Interviewer: The target is mitochondrial monothiol glutaredoxin-5 from leotiomyceta: MWSRSLISSGFRQAARPVTRQTIARPAPFLTTFQNRWLSAQTKEAIEKAVGSAPVVLFMKGTPELPQCGFSRASIQILGLQGVDPEKFAAFNVLEDAELRSGIKEFSDWPTIPQLYIDKEFVGGCDILVSMHQDGSLAKMLEEKNVLAAAEGAEGESKE

The starting design is a 63-residue minibinder: QNYSRDLRRDIREVMTILAYFPNLSIREIRQLFQDLIEDLPDPRDKRDLRRIRREYVARVKAQ

Here is the predicted structure of the unmutated complex.
Amino acid sequence: MWSRSLISSGFRQAARPVTRQTIARPAPFLTTFQNRWLSAQTKEAIEKAVGSAPVVLFMKGTPELPQCGFSRASIQILGLQGVDPEKFAAFNVLEDAELRSGIKEFSDWPTIPQLYIDKEFVGGCDILVSMHQDGSLAKMLEEKNVLAAAEGAEGESKE
Amino acid sequence: QNYSRDLRRDIREVMTILAYFPNLSIREIRQLFQDLIEDLPDPRDKRDLRRIRREYVARVKAQ
């Protein structure tokens, strides 16, 4: 079916392409397909997660049970700022090793947690702390209309 | 220093948190470093960060 007979003439001259051409059979195809498919699928899943809410945190553990000090500090800061729970989503990278490694490559940031606002990477825990201390985090959250009690008139009916 | 980019960012991250929470116990300080060490892929970076932790803790104890 394929160009199997076309390869016979290149074995001496095409030494460089041979590395890739040695994968012309099913095993190389499956390996190439699997690597590309897994990477592309992971990137797509991360993009969907980043767009799932206005404020998204990739963390170790959950907001109720953070699994590292940096994730706990980040959740505490977001809570102190009053981020609306309806506009917030957290993703526990400990539940998915591909997510944990993929999010670092996606953001080019080596640590967890990672904060995204309106699909834009904001930073890790140290950035959140710095922005919290200088007031710029509060300004950003106000401008993005993601605060609960200070901004949301419709949400106060319960508590 | 000739630290990798990953290690330099981790050092900055932990030092920022330590400055923000000045009353952490020695155990809490060690745990913050450990949380970063677990994510470092390079054994050389892990070793360097453990040494930095040891030096930092020693300075805190000398206070």
């Amino acid at each position: 079916m394929w160009s199997r007979s076309l390869i016979s003439s290149g074995f001496r001259q095409a030494a460089r392409p041979v590395t890739r051409q040695t994968i012309a059979r099913p095993a190389p195809f499956l390996t190439t397909f699997q690597n590309r498919w897994l990477s592309a699928q992971t990137k797509e899943a991360i993009e969907k997660a980043v767009g799932s809410a206005p404020v998204v945190l990739f963390m170790k553990g959950t907001p109720e049970l953070p699994q590292c000090g940096f994730s706990r500090a980040s959740i505490q800061i977001l809570g102190l700022q009053g981020v609306d729970p309806e506009k917030f989503a957290a993703f526990n990278v400990l539940e998915d090793a591909e997510l944990r490694s993929g999010i670092k490559e996606f953001s080019d940031w080596p640590t967890i947690p990672q904060l995204y606002i309106d699909k834009e990477f904001v930073g890790g825990c140290d950035i959140l702390v710095s922005m919290h201390q200088d007031g710029s985090l509060a300004k950003m959250l106000e401008e993005k209309n993601v605060l609960a009690a200070a901004e949301g008139a419709e949400g106060e009916s319960k508590e | 220093q000739n630290y990798s980019r990953d290690l330099r960012r981790d050092i900055r991250e932990v030092m920022t948190i330590l400055a923000y929470f000045p009353n952490l116990s020695i155990r809490e300080i060690r745990q913050l470093f450990q949380d970063l060490i677990e994510d470092l892929p390079d054994p050389r970076d892990k070793r360097d960060l453990r040494r930095i932790r040891r030096e930092y803790v020693a300075r805190v104890k000398a206070q």

How does it sit?

Designer: Its first two helices surround target Phe70 with Glu13, Val14, Ile17, Leu32, Asp35 and Leu36. Helix 1 also follows the target helix from Cys125 to Gln133, while binder Asp39, on helix 2, meets a positively charged patch. These structures and all binding effects here are computed, not measured.

Interviewer: What about a mutant with Asp6Pro and Ile17Leu?

Designer: In helix 1, Asp6 grazes target Pro110, and Ile17 lies against target Phe70, Cys125 and Val129. Predicted affinity increases, so this becomes the reference, the design that later swaps build on and are compared with. Pro6 has no lasting contact, and Leu17 meets target Phe70 and Ala73. Leucine may fit better, though either swap could be responsible.

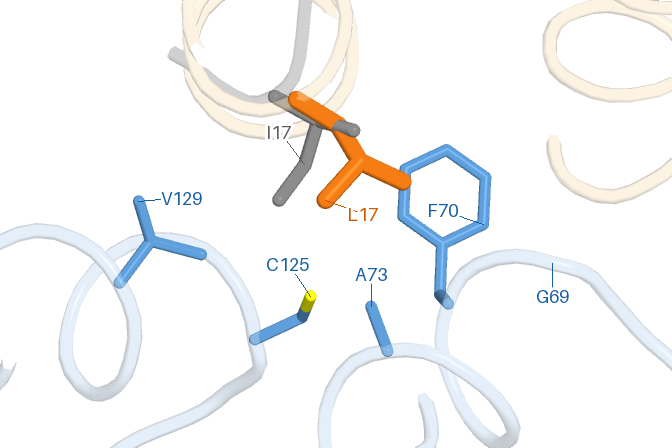
Ile17Leu by target Phe70, Ala73 and Cys125, with the old side chain gray, the new one orange and target residues blue. Here and below, any dashes link polar atoms that lie close in one sampled model; a bond that most other predictions lack is treated as absent in the text.

Interviewer: And Pro6Val with Asp39Ile?

Designer: Pro6 has no regular partner, but Asp39 forms salt bridges with target Lys60, Arg100 and Lys104. Predicted affinity decreases sharply, and the binder cannot be placed reliably. Losing the acid at that patch is the likely cause.

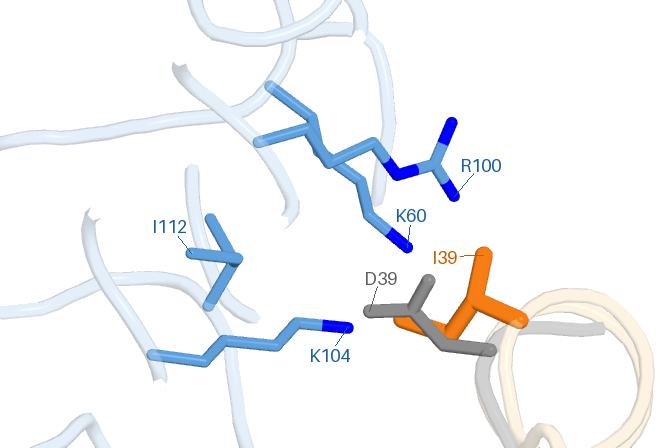
Asp39Ile, overlaid on the reference's placement, near target Lys60, Arg100 and Lys104.

Interviewer: What does Thr16His do?

Designer: Thr16, in helix 1, rests on target Asp126 and Val129. Predicted affinity is lower. Histidine touches target Ser130 instead, and binder Glu13 loses its hydrogen bond to target Thr111, suggesting that the larger ring disturbs the helix's fit.

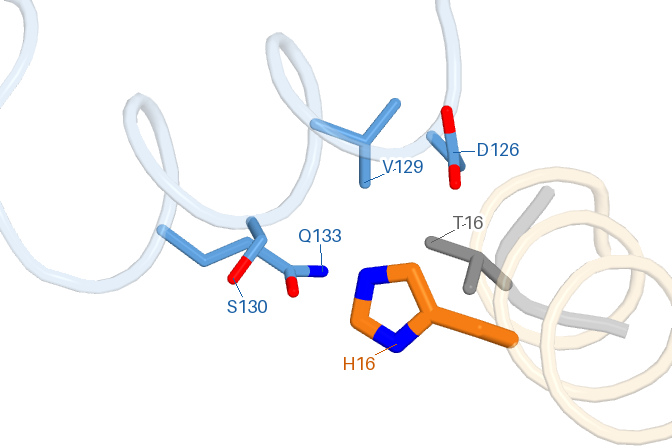
Thr16His beside target Asp126, Val129 and Ser130.

Interviewer: How about Glu38Asp?

Designer: Glu38, in helix 2, makes no consistent contact with the target. Predicted affinity is higher, and Asp38 joins the reference. It has no steady partner either, so the contacts don't explain the gain.

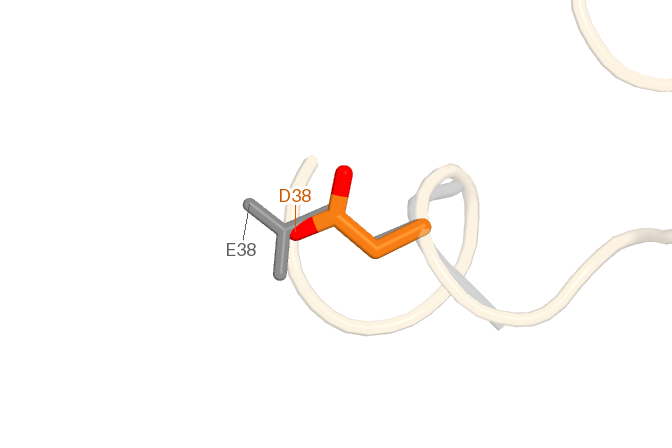
Glu38Asp, with no target residue near enough to draw.

Interviewer: Thr16Tyr together with Tyr20Asn?

Designer: Thr16 touches target Asp126 and Val129. A turn along, Tyr20 covers target Val129, His132 and Gln133, hydrogen-bonding to the histidine. Predicted affinity is far lower, with no dependable model of the complex. Crowding at position 16, loss of the ring at 20, or both could account for it.

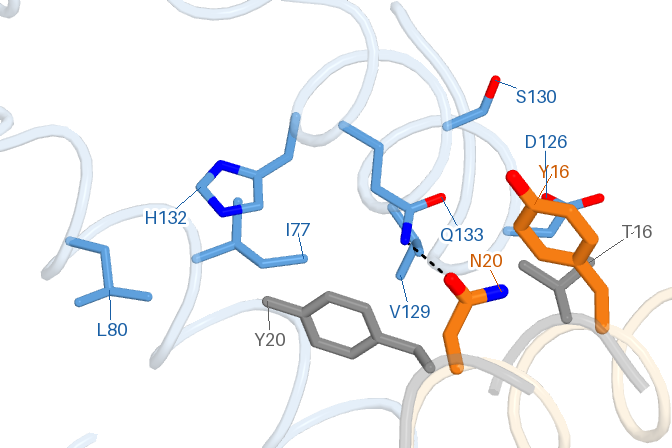
Thr16Tyr and Tyr20Asn near target Asp126, Val129, His132 and Gln133.

Interviewer: What happens with Asp35Phe and Asp39Trp?

Designer: Asp35 sits against target Cys68 and Phe70, with hydrogen bonds to the backbone of target Gly69 and, through its own backbone, to target Lys60. Asp39 pairs with the positive patch. Predicted affinity decreases greatly, and no clear binding arrangement emerges. Bulky aromatics probably cannot replace these small polar anchors.

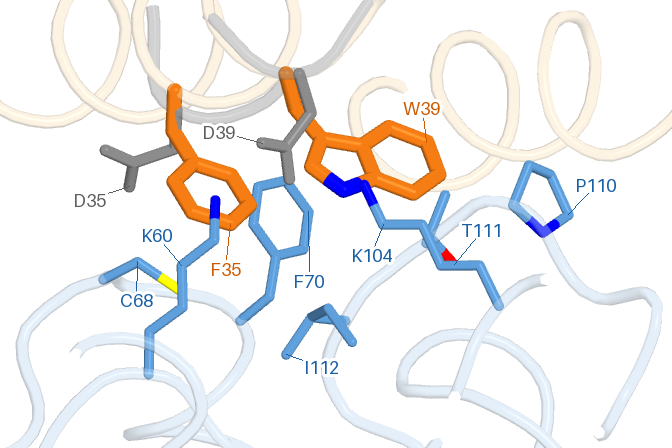
Asp35Phe and Asp39Trp, overlaid on the reference's placement, by target Lys60, Cys68, Phe70 and Lys104.

Interviewer: And Phe21Leu with Pro41Asp?

Designer: Both are in loops, where Phe21 touches target Ala73 and Pro41 has no stable contact. Predicted affinity increases, and both swaps enter the reference. Neither new residue holds the target, but binder Leu17 gains contact with target Cys125, and the backbone of binder Asp39 hydrogen-bonds to target Lys104. The benefit may therefore be indirect.

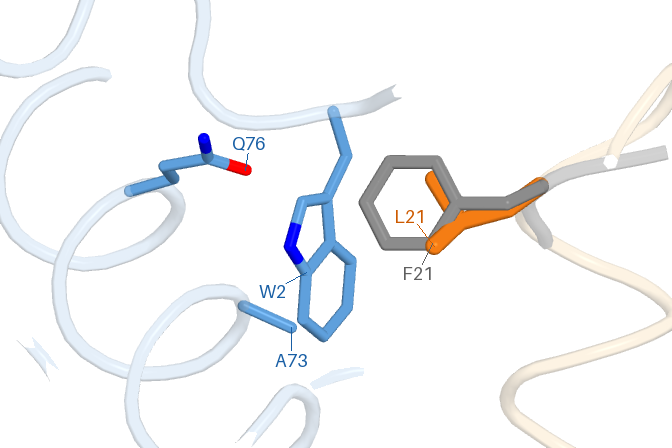
Phe21Leu near target Trp2, Ala73 and Gln76.

Interviewer: What about Val14Leu plus Leu32Ile?

Designer: Val14, from helix 1, and Leu32, from helix 2, both press on target Phe70, and Leu32 also meets target Gly69. Predicted affinity is much lower. Leu14 still reaches the ring, but Ile32 loses its hold. Binder Leu17 also parts from target Cys125, and binder Asp35 loses its bond to target Lys60. Shape seems to matter here, since both swaps remain hydrophobic.

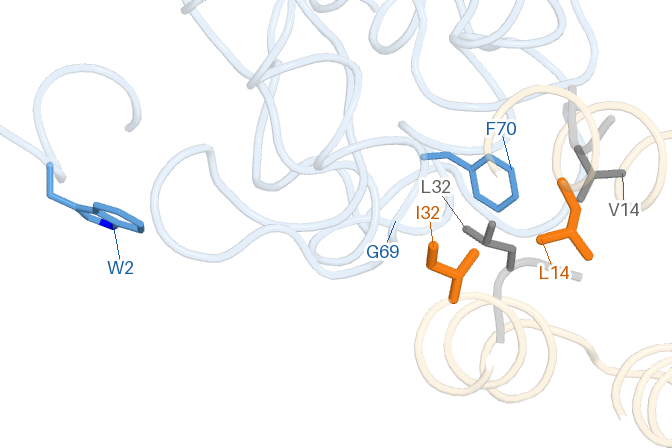
Val14Leu and Leu32Ile by target Gly69 and Phe70.

Interviewer: How does Asp38Leu fare?

Designer: In the current reference, Asp38 just brushes target Arg100. Predicted affinity decreases. Leucine brushes it too, so contacts say little, but a short acid may suit the nearby positive charge better than either leucine or the longer glutamate.

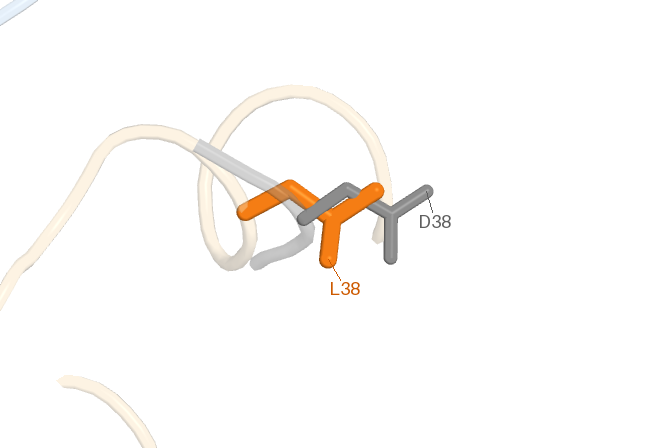
Asp38Leu, with no target residue within drawing distance.

Interviewer: Arg9Leu with Thr16Val?

Designer: Arg9, in helix 1, lies on target Trp109 and Pro110 and forms a salt bridge with target Asp126. Thr16 meets target Asp126 and Val129. This mutant's predicted affinity is lower. Val16 keeps threonine's contacts, and binder Asp38 gains a backbone hydrogen bond to target Arg100, but Leu9 disengages. Losing arginine's reach and charge is a plausible cause, though it isn't isolated.

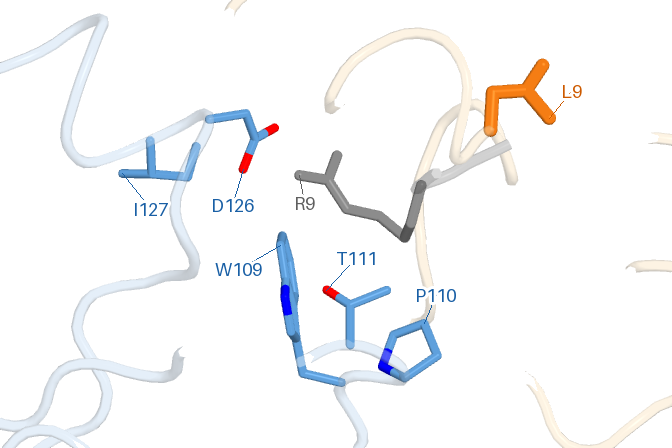
Arg9Leu near target Trp109, Pro110 and Asp126.

Interviewer: And Arg12Lys with Leu24Phe?

Designer: Arg12, in helix 1, now only skims target Asp126, and loop residue Leu24 has no persistent contact. Predicted affinity decreases. The new residues behave similarly, yet binder Leu17 loses target Cys125, and binder Asp35 loses its hydrogen bond to target Gly69. How the swaps cause this is unclear.

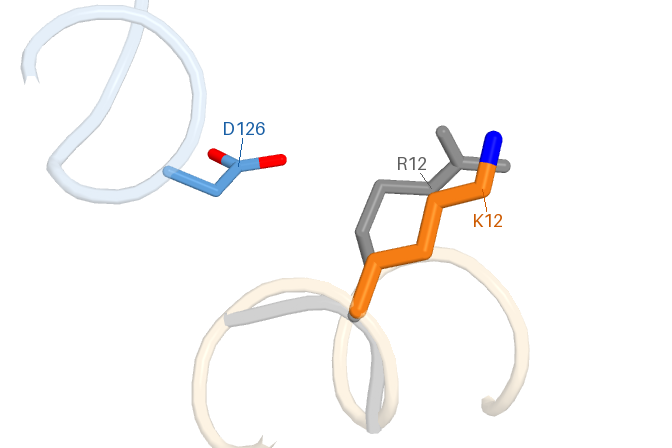
Arg12Lys beside target Asp126.

Interviewer: What do Asp10Tyr and Tyr20Met give?

Designer: Asp10, in helix 1, lightly touches target Thr111, while Tyr20 spans target Val129, His132 and Gln133. Predicted affinity decreases steeply. Tyr10 settles against Thr111, Met20 retains only Val129, and binder Asp39 loses its backbone bond to target Lys104. Methionine may cover too little of that surface, although bulk at position 10 could also hurt.

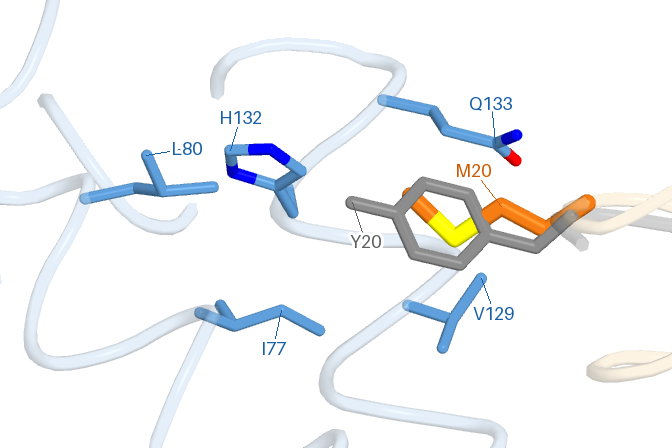
Tyr20Met by target Val129, His132 and Gln133.

Interviewer: Pro6Ser and Leu17Phe?

Designer: Pro6 now rests on target Pro110, and Leu17 on target Phe70, Ala73 and Cys125. Predicted affinity is far lower. Ser6 hardly reaches Pro110, while Phe17 keeps leucine's partners and adds target Gly69. Binder Asp35 loses its Gly69 bond and Phe70 contact, so the new ring may be displacing helix 2.

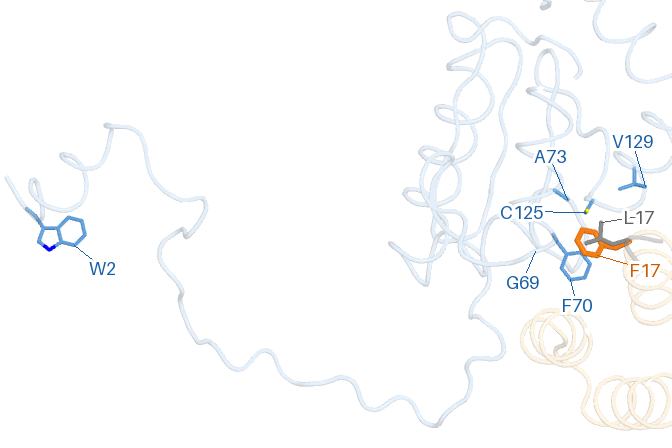
Leu17Phe among target Gly69, Phe70, Ala73 and Cys125.

Interviewer: What about Val14Lys alone?

Designer: Val14 sits against target Phe70. There is a large decrease in predicted affinity, and the binder's position becomes uncertain. A long, charged side chain is probably costly to bury beside that ring.

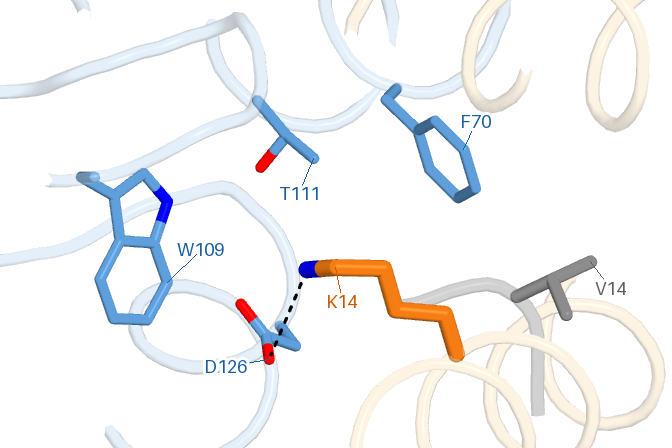
Val14Lys near target Phe70, Trp109 and Thr111.

Interviewer: And Glu13Ser with Thr16Arg?

Designer: Glu13 touches target Phe70 and hydrogen-bonds to target Thr111 and the backbone of Cys125 and Asp126, despite the latter's like charge. Thr16 lies on target Asp126 and Val129. Predicted affinity is much lower. Ser13 merely touches Asp126, while Arg16 bonds to that residue's backbone, keeps threonine's contacts and adds target Ser130. Serine is probably too short to reproduce glutamate's bonds, and arginine's bulk may contribute.

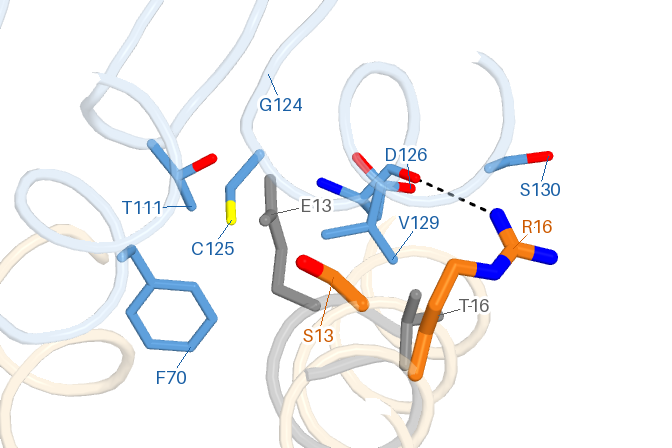
Glu13Ser and Thr16Arg by target Thr111, Cys125, Asp126 and Ser130.

Interviewer: How about Asp35Pro with Leu36Val?

Designer: Asp35 bonds to target Lys60 and Gly69 and touches target Cys68 and Phe70, whose ring Leu36 also meets. Predicted affinity decreases heavily, leaving no trustworthy placement. Proline may distort helix 2 while removing the acid, and valine may fall short of the ring.

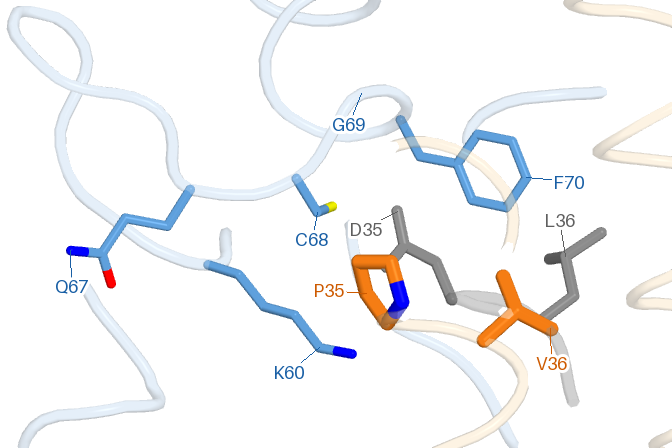
Asp35Pro and Leu36Val near target Lys60, Gly69 and Phe70.

Interviewer: What about Asp10Ala with Arg44Gln?

Designer: Asp10 grazes target Thr111, and Arg44, in helix 3, has no regular target partner. Predicted affinity increases, making this the reference. The new residues' contacts are much the same, but binder Asp41 gains a salt bridge with target Lys104. Removing Arg44 might free Asp41, or alanine might be easier to bury than aspartate.

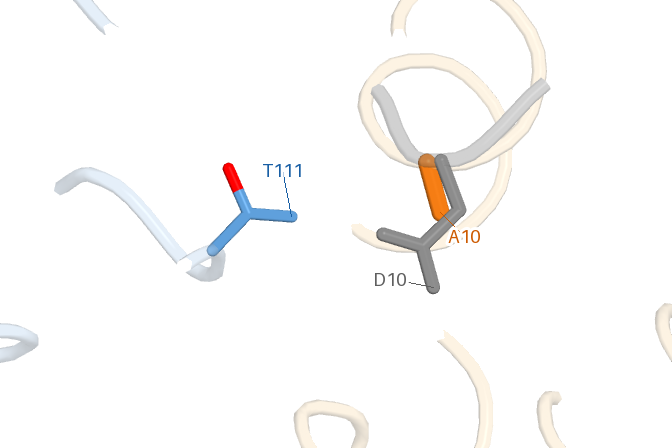
Asp10Ala beside target Thr111.

Interviewer: Which design ranks highest overall?

Designer: The one carrying Asp6Pro, Asp10Ala, Ile17Leu, Phe21Leu, Glu38Asp, Pro41Asp and Arg44Gln: QNYSRPLRRAIREVMTLLAYLPNLSIREIRQLFQDLIDDLDDPQDKRDLRRIRREYVARVKAQ

Its predicted affinity is far higher than the starting design's, and its interface is modelled with confidence.

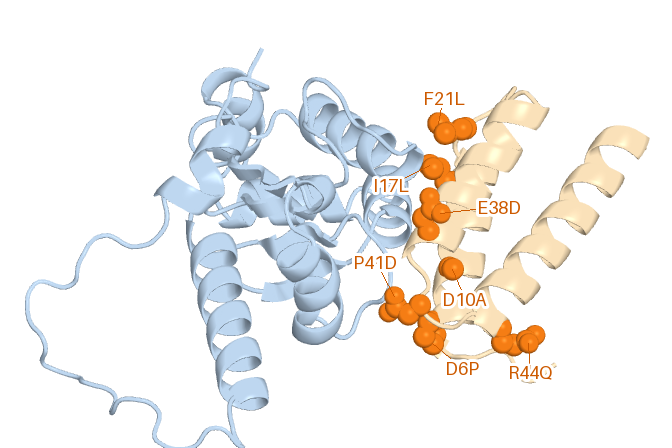
The final complex, with the target pale blue, the binder pale orange and side chains that differ from the start as orange spheres.

Interviewer: So what does this target want from a binder?

Designer: The predictions favor closely fitted aliphatic side chains around target Phe70, supplied by binder Val14, Leu17, Leu32 and Leu36. Acids anchor the edges: binder Glu13 at target Thr111 and the Cys125 and Asp126 backbone, binder Asp35 at target Gly69, and binder Asp39 and Asp41 at the positive patch, with Asp38 preferred nearby. Along helix 1, they favor a long, basic Arg9, a small Thr16 and an aromatic Tyr20.

They argue against charge at binder position 14, bulk at 16 or 17, reshaping the residues around target Phe70, and replacing the acidic anchors. Many swaps come in pairs, so the firmest single-position evidence is for valine over lysine at 14, threonine over histidine at 16, and aspartate over glutamate or leucine at 38.